# Reviewing a minibinder against FAM72A

The target is the protein FAM72A from the bony vertebrates (Euteleostomi), and the sequence used may represent one domain of it.

Target sequence: MSTSNFKNKCVTQVNCIYCDSLLCTRGMKAVLLADTEIELFSTDMPPNRTVDFVAGCYSTESCKCKLRDIACLKCGNVVGYHVVAPCKPCLLSCNNGHFWMFNSEAVSTINRLDASGLNLLLWGDLPELEGSEDESPDSLSDEEYLR

Starting design, a 94-residue minibinder: NEELERAFRAYERRSRAFERFLEEFLASGGEANGLTLERFRELLRRQIEANWEMYARIRENRRLLKEYFKLPKELWKAVKEVARRLRERERARQ

A model of the two together, with the target as the first chain:
Amino acid sequence: MSTSNFKNKCVTQVNCIYCDSLLCTRGMKAVLLADTEIELFSTDMPPNRTVDFVAGCYSTESCKCKLRDIACLKCGNVVGYHVVAPCKPCLLSCNNGHFWMFNSEAVSTINRLDASGLNLLLWGDLPELEGSEDESPDSLSDEEYLR
Amino acid sequence: NEELERAFRAYERRSRAFERFLEEFLASGGEANGLTLERFRELLRRQIEANWEMYARIRENRRLLKEYFKLPKELWKAVKEVARRLRERERARQ
């Protein structure tokens, strides 16, 4: 079941690899749909005042999504991007519904533990967010594919 | 695409030159090049802006982008140590 695949993913803490500042506590390992060798950590909530936008919006050649780069608020290095407006094909395709992306090469990560401290925290263990069920891909998500 | 490669290599050389400049400051015990905290912040700001400009030019070139992310890792080791040294020097004067 495509939606259940995300529930078994570890929740990661994501830090800027350059200055070690905390960027996000709700990361999910993913790969880019257009190039599965590109690894990302995605998140479902805006990073809480840990990043800022750099420059204006752009689109990639592979799709018409409107994107905007984000940089670590503490050190200024680019750490990823935000999908400001997903294009219709990307919205309908197999992805996890996350719109905040960190490049795996710009961050360091630690798998989070649950409240007991004995087990990994999984996405299925998190409380549901408003609209979380409409983020579920229908069929093809053996891996998280992002655009 | 050869133009973008040349631009990236020029950016890489300038970034490594900045790294060497910082390392010379550290090797001299903070004496050699007259670096102040204020000048360091200005040089760092210029480097950050150069990083942003290069990233925007290469963001869809997968190979260059992978190389790009490696450069700040090395540079930031020196940046953090220089910042620590300069702040210690400022506090010692107070």

The site on the target consists largely of loops, including Ile17 to Asp20, Asp35, Glu37, Val54, Tyr58 and Cys75 to Val78. Strands contribute Ile38, Asp69, Ala71 and Asn103, and helical Glu105 and Ala106 complete it. The binder meets this surface mainly with its second and third helices.

All structures and changes in binding described here are computed, and none has been checked by experiment. Every substitution is made in the binder, and each design is built from and compared with the best design so far.

## R59M

R59M is predicted to diminish binding sharply. Arg59, in the binder's second helix, lies against the target's Tyr58 and forms a salt bridge with Asp69. Methionine keeps a long side chain but has no charge, and the model finds no reliable binding mode. Length alone apparently cannot replace the ion pair.

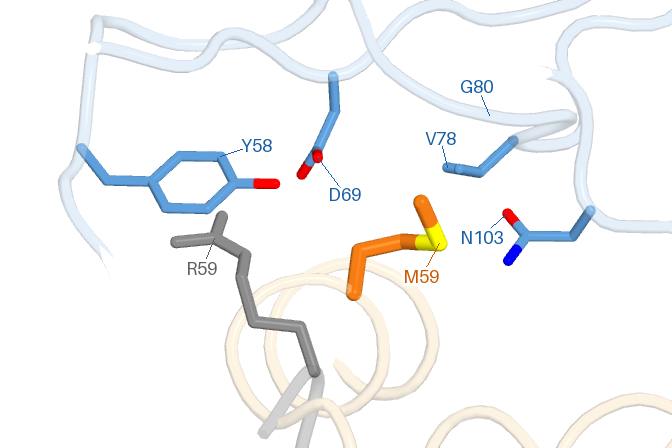
R59M superimposed on the earlier pose, with the old side chain in gray, the new one in orange and target residues, including Tyr58 and Asp69, in blue. The close-ups each come from a single predicted structure, whose polar contacts are dashed; a bond that most other predictions lack is treated as absent in the text.

## R59K/R62L/L65I/F69I

R59K/R62L/L65I/F69I is far inferior by the score. Lysine preserves the charge at 59, but on the third helix leucine cannot reproduce Arg62's salt bridges to the target's Asp35 and Glu37. Isoleucines replace Leu65, which only grazes the target's Glu105, and Phe69, which rests on Asn103, Glu105 and Ala106. The complex cannot be placed with confidence, and no single cause can be identified.

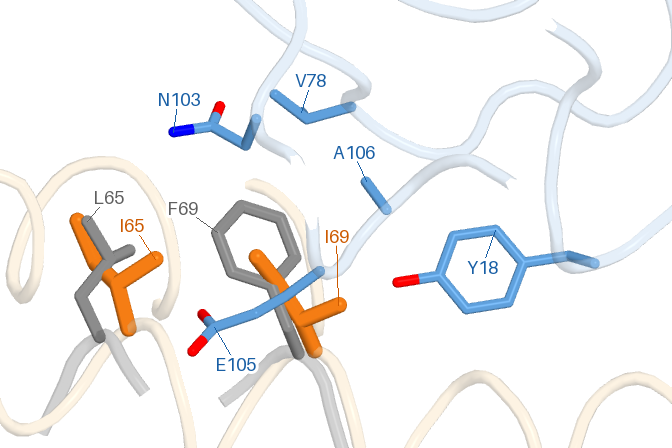
F69I and L65I overlaid on the earlier pose near target Asn103, Glu105 and Ala106.

## F69T

F69T is predicted to be severely damaging. Threonine touches and hydrogen-bonds to the target's Glu105, but the packing on Asn103 and Ala106 disappears, along with a backbone hydrogen bond to Tyr18. One new polar contact seems poor compensation for the broad face of an aromatic ring.

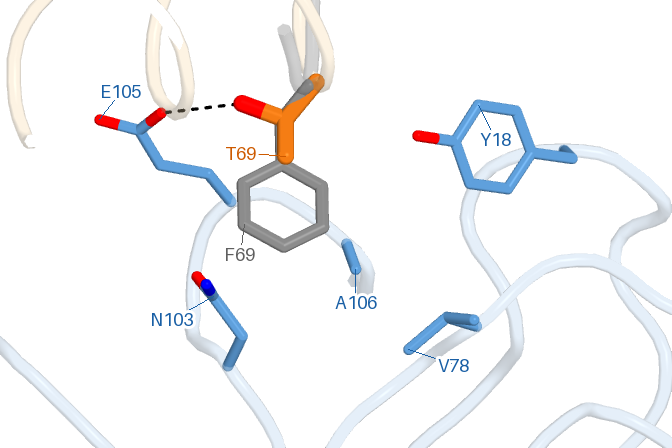
F69T beside target Tyr18, Asn103, Glu105 and Ala106.

## W52V/E60R/L65K/K66L

W52V/E60R/L65K/K66L is expected to reduce affinity greatly. Binder Trp52 covers the target's Val54 and Gly76 and hydrogen-bonds to the Gly76 backbone, which valine's small, nonpolar side chain is unlikely to match. E60R removes a negative charge near target Glu61, while the other two substitutions alter residues beside Glu105. No dependable pose emerges, and the loss of tryptophan is only one possible reason.

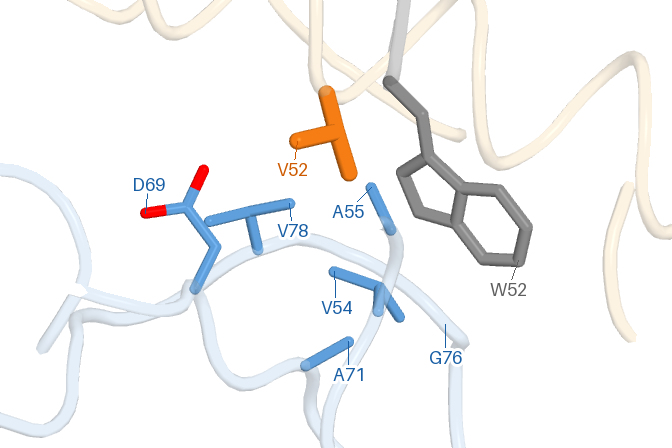
W52V with target Val54, Ala71, Gly76 and Val78.

## R62T

R62T is predicted to diminish binding substantially. Binder Arg62 pairs with the target's Asp35 and Glu37 while touching Ile38. Threonine is short and neutral, and the modelled complex becomes uncertain, suggesting that this acidic patch needs a long, positively charged partner.

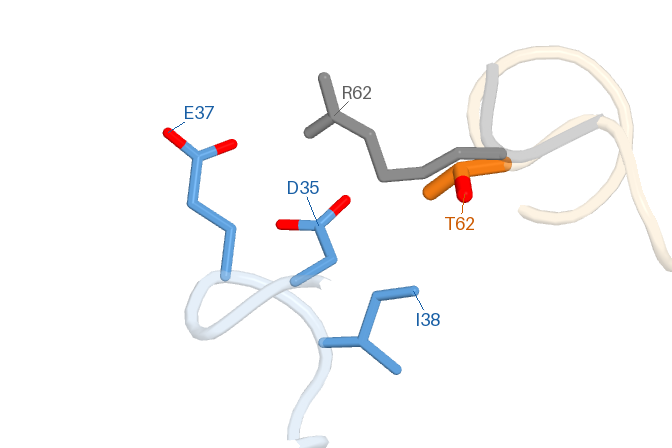
R62T superimposed on the earlier pose beside target Asp35, Glu37 and Ile38.

## P72N

P72N is expected to enhance affinity and becomes the best design so far. Asparagine lies against the target's Tyr18 just as proline does, and elsewhere binder Ile48 gains contact with Asn77. Removing a proline from the third helix may relax the backbone and help the binder settle, although the local contacts do not explain the gain.

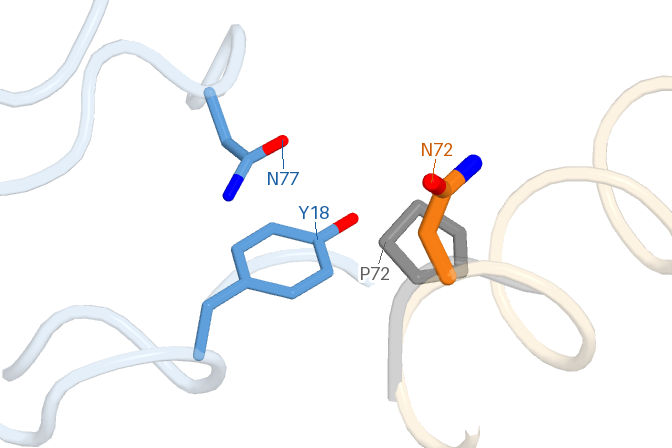
P72N with target Tyr18 and Asn77.

## R62T/K66Y/F69N/K73N

R62T/K66Y/F69N/K73N is predicted to be highly damaging. It removes the binder's salt bridges at 62 and its ring at 69, both costly to lose individually. It also replaces Lys66, now only brushing the target's Glu105, and Lys73, which leans on Ile17. With no credible pose, the effects of those two substitutions cannot be separated out.

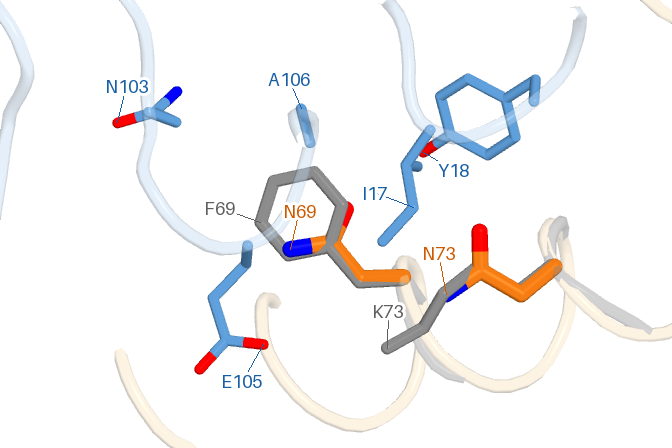
F69N and K73N overlaid on the earlier pose near target Ile17, Tyr18, Asn103 and Glu105.

## F69K

By the score, F69K is markedly inferior. Lysine might seem a natural partner for the target's Glu105, yet it hardly reaches that residue and loses phenylalanine's packing on Asn103 and Ala106. Binder Ile48 also loses contact with Asn77. Shape appears to matter more here than opposite charge.

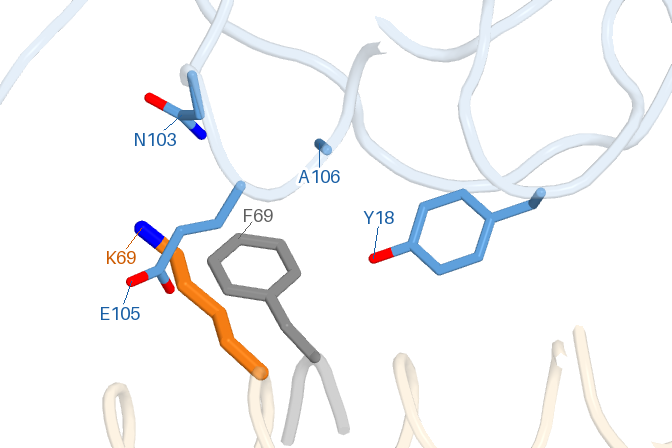
F69K beside target Asn103, Glu105 and Ala106.

## R62E/Y68R/N72Y/K80R

R62E/Y68R/N72Y/K80R is expected to reduce affinity steeply. Glutamate at 62 would face the target's Asp35 and Glu37, probably turning attraction into repulsion. Binder Tyr68 has no lasting target contact, N72Y adds bulk beside target Tyr18, and K80R keeps a positive charge near Asp20. Charge reversal is a plausible cause, but it is not isolated and the binding mode is unresolved.

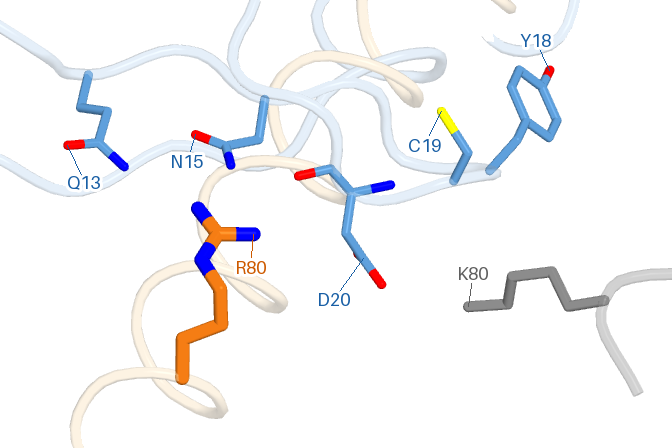
K80R superimposed on the earlier pose near target Tyr18, Cys19 and Asp20.

## K80R

K80R alone is predicted to be tolerated, with little change in binding, and is not carried forward. Lysine's salt bridge to the target's Asp20 gives way to arginine packing on Tyr18 and hydrogen-bonding to its backbone. The two arrangements appear roughly equivalent.

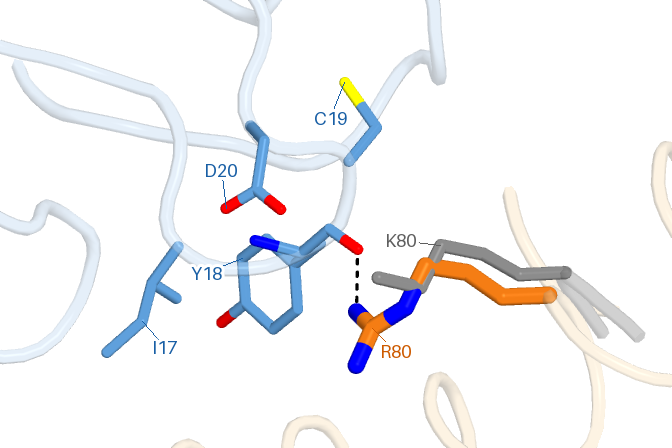
K80R with target Ile17, Tyr18, Cys19 and Asp20.

## F69E

F69E is predicted to diminish binding severely. It replaces the binder ring that covers the target's Asn103, Glu105 and Ala106 with an acid, and no convincing complex is found. Repulsion from Glu105 may contribute, but neutral threonine and positive lysine also fare badly, so lost packing is the likelier shared explanation.

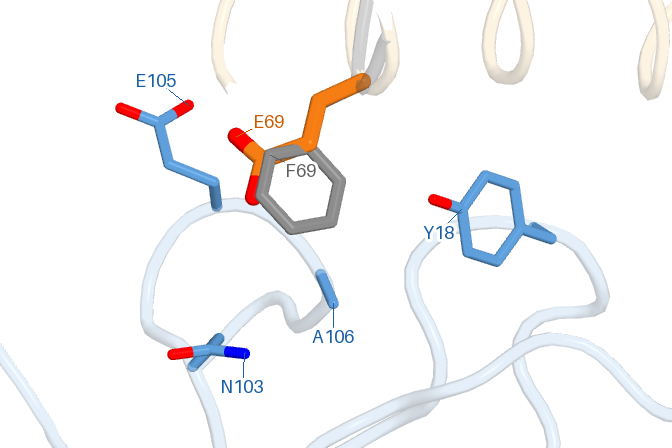
F69E overlaid on the earlier pose beside target Asn103, Glu105 and Ala106.

## W52Y/Y55F/R59V/W76V

W52Y/Y55F/R59V/W76V ranks as far inferior by the score. Phenylalanine lacks the hydroxyl with which binder Tyr55 can hydrogen-bond to the target's Asn103, and Val59 cannot form a salt bridge with Asp69. Both tryptophans also shrink, one beside target Val54 and Gly76, the other against Tyr18 and Asn77. The pose is uncertain, and any of these changes could contribute.

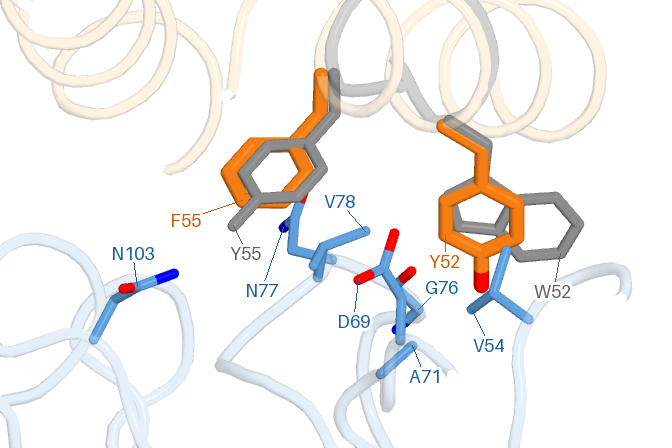
W52Y and Y55F superimposed on the earlier pose near target Val54, Asp69, Gly76 and Asn103.

## Y55H/E60G/K66H/K80R

Y55H/E60G/K66H/K80R is predicted to boost binding, and all four substitutions join P72N in the best design so far. Binder His55 keeps the packing on target Val78 and trades tyrosine's hydrogen bond to Asn103 for one to Asp69. His66 packs against and hydrogen-bonds to Glu105, which lysine scarcely touches.

In the binder's loop, Gly60 gives up glutamate's contacts with target Thr60 and the Glu61 backbone, but also removes a like charge near Glu61. Arg80 here retains the salt bridge to Asp20. Better pairing with the target's acids may explain the gain, though no single substitution can be credited.

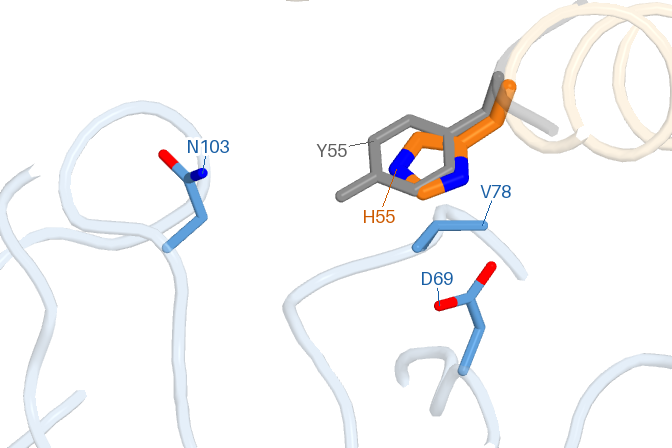
Y55H with target Asp69, Val78 and Asn103.

## N61D

N61D is predicted to be tolerated, leaving the best design so far unchanged. Neither asparagine nor aspartate at this binder loop position makes a persistent target contact, which probably explains why the added negative charge matters little.

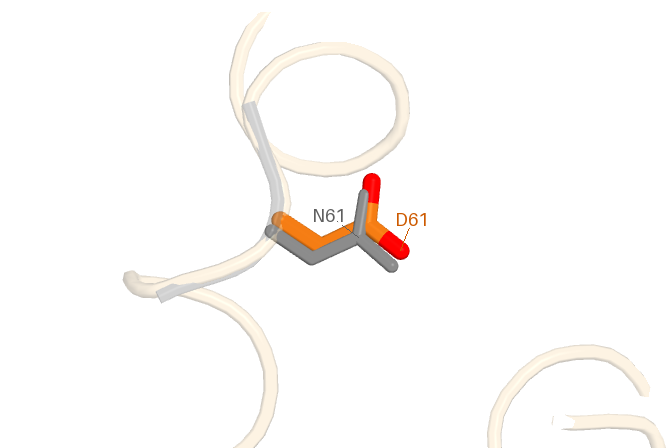
N61D, with no target residue close enough to be drawn.

## I48E/N72F/K73D/R80H

I48E/N72F/K73D/R80H is expected to reduce affinity considerably. Acids replace binder Ile48, which rests on the target's Gly76 and Asn77, and Lys73, which rests on Ile17. Phenylalanine adds bulk beside target Tyr18, and the shorter, mostly neutral His80 is a doubtful partner for Asp20. Added negative charge may suit this acidic site poorly, but without a trustworthy pose the cause remains open.

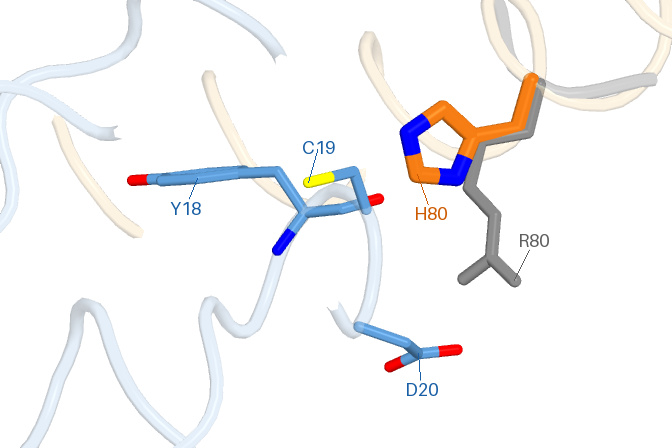
R80H overlaid on the earlier pose near target Tyr18, Cys19 and Asp20.

## K70R

K70R is essentially level by the score and is not kept. The substitution preserves the charge on the binder's third helix, and neither side chain engages the target consistently.

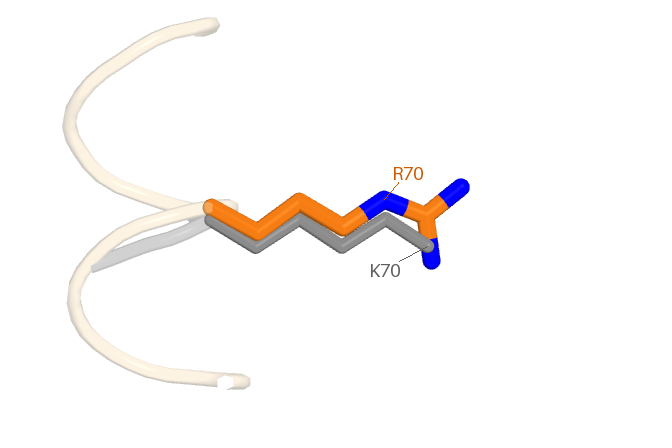
K70R, with no target residue near enough to appear.

## H55Y/R59L/F69M/N72S

H55Y/R59L/F69M/N72S is predicted to be strongly damaging. Tyrosine returns at binder position 55, and Leu59 lacks the charge to pair with the target's Asp69. Methionine replaces the ring over target Asn103, Glu105 and Ala106, while serine shortens the side chain beside Tyr18. No reliable pose results. This fits the earlier losses at 59 and 69, but does not show how methionine alone would fare.

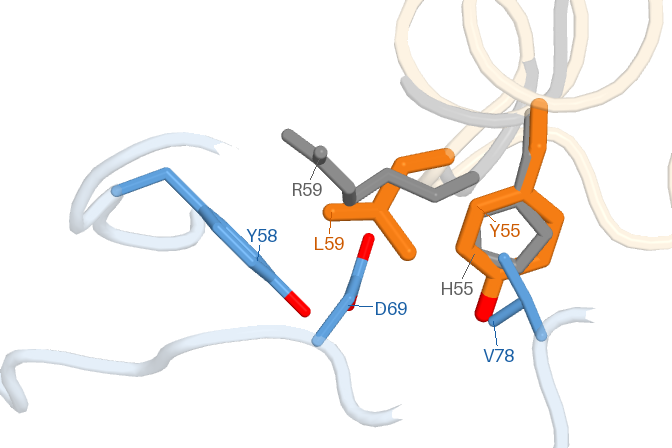
H55Y and R59L superimposed on the earlier pose beside target Tyr58, Asp69 and Val78.

## A50Y

A50Y is expected to leave affinity about the same and is not carried forward. Although it sits in the binder's second helix, position 50 makes no sustained target contact as alanine or tyrosine, so the larger ring appears to add nothing to the interface.

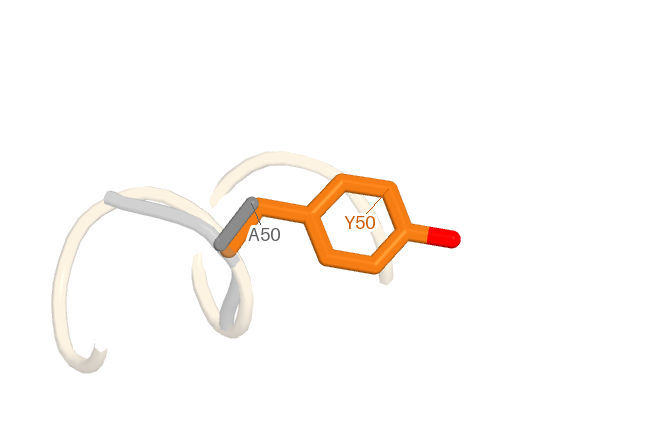
A50Y, with no target residue close enough to be shown.

## The final design and what FAM72A favors

The best design overall carries Y55H/E60G/K66H/P72N/K80R. It is far superior to the starting design by the score, and its interface is predicted with confidence.

Final sequence: NEELERAFRAYERRSRAFERFLEEFLASGGEANGLTLERFRELLRRQIEANWEMHARIRGNRRLLHEYFKLNKELWKAVREVARRLRERERARQ

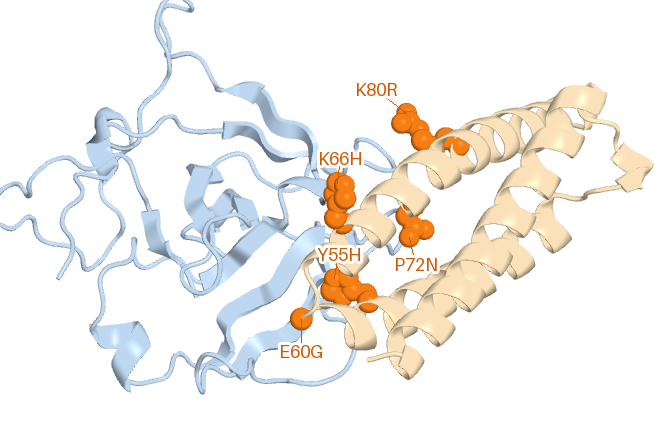
The whole final complex, with the target in pale blue, the binder in pale orange and side chains that differ from the start as orange spheres.

The predictions favor a binder that meets the target's acids with long, positive side chains: Arg59 for Asp69, and Arg62 for Asp35 and Glu37. They also favor Phe69 spread across the target's Asn103, Glu105 and Ala106. These three binder positions have the clearest support from single substitutions. Asparagine is preferred to proline at 72, and either lysine or arginine serves at 80, near target Asp20.

Binder Ile48, Asn51, Trp52 and Trp76 supply packing and hydrogen bonds around the target's Gly76 and Asn77, with Trp76 also reaching Tyr18 and Lys73 touching Ile17, but none is tested alone. His55 and His66, which hydrogen-bond to target Asp69 and Glu105, are supported only as a group with Gly60 and Arg80. The substitutions tried at binder positions 50, 61 and 70 make little difference. Above all, the predictions argue against removing the positive charge at 59 or 62, or exchanging the ring at 69 for a small polar or charged side chain.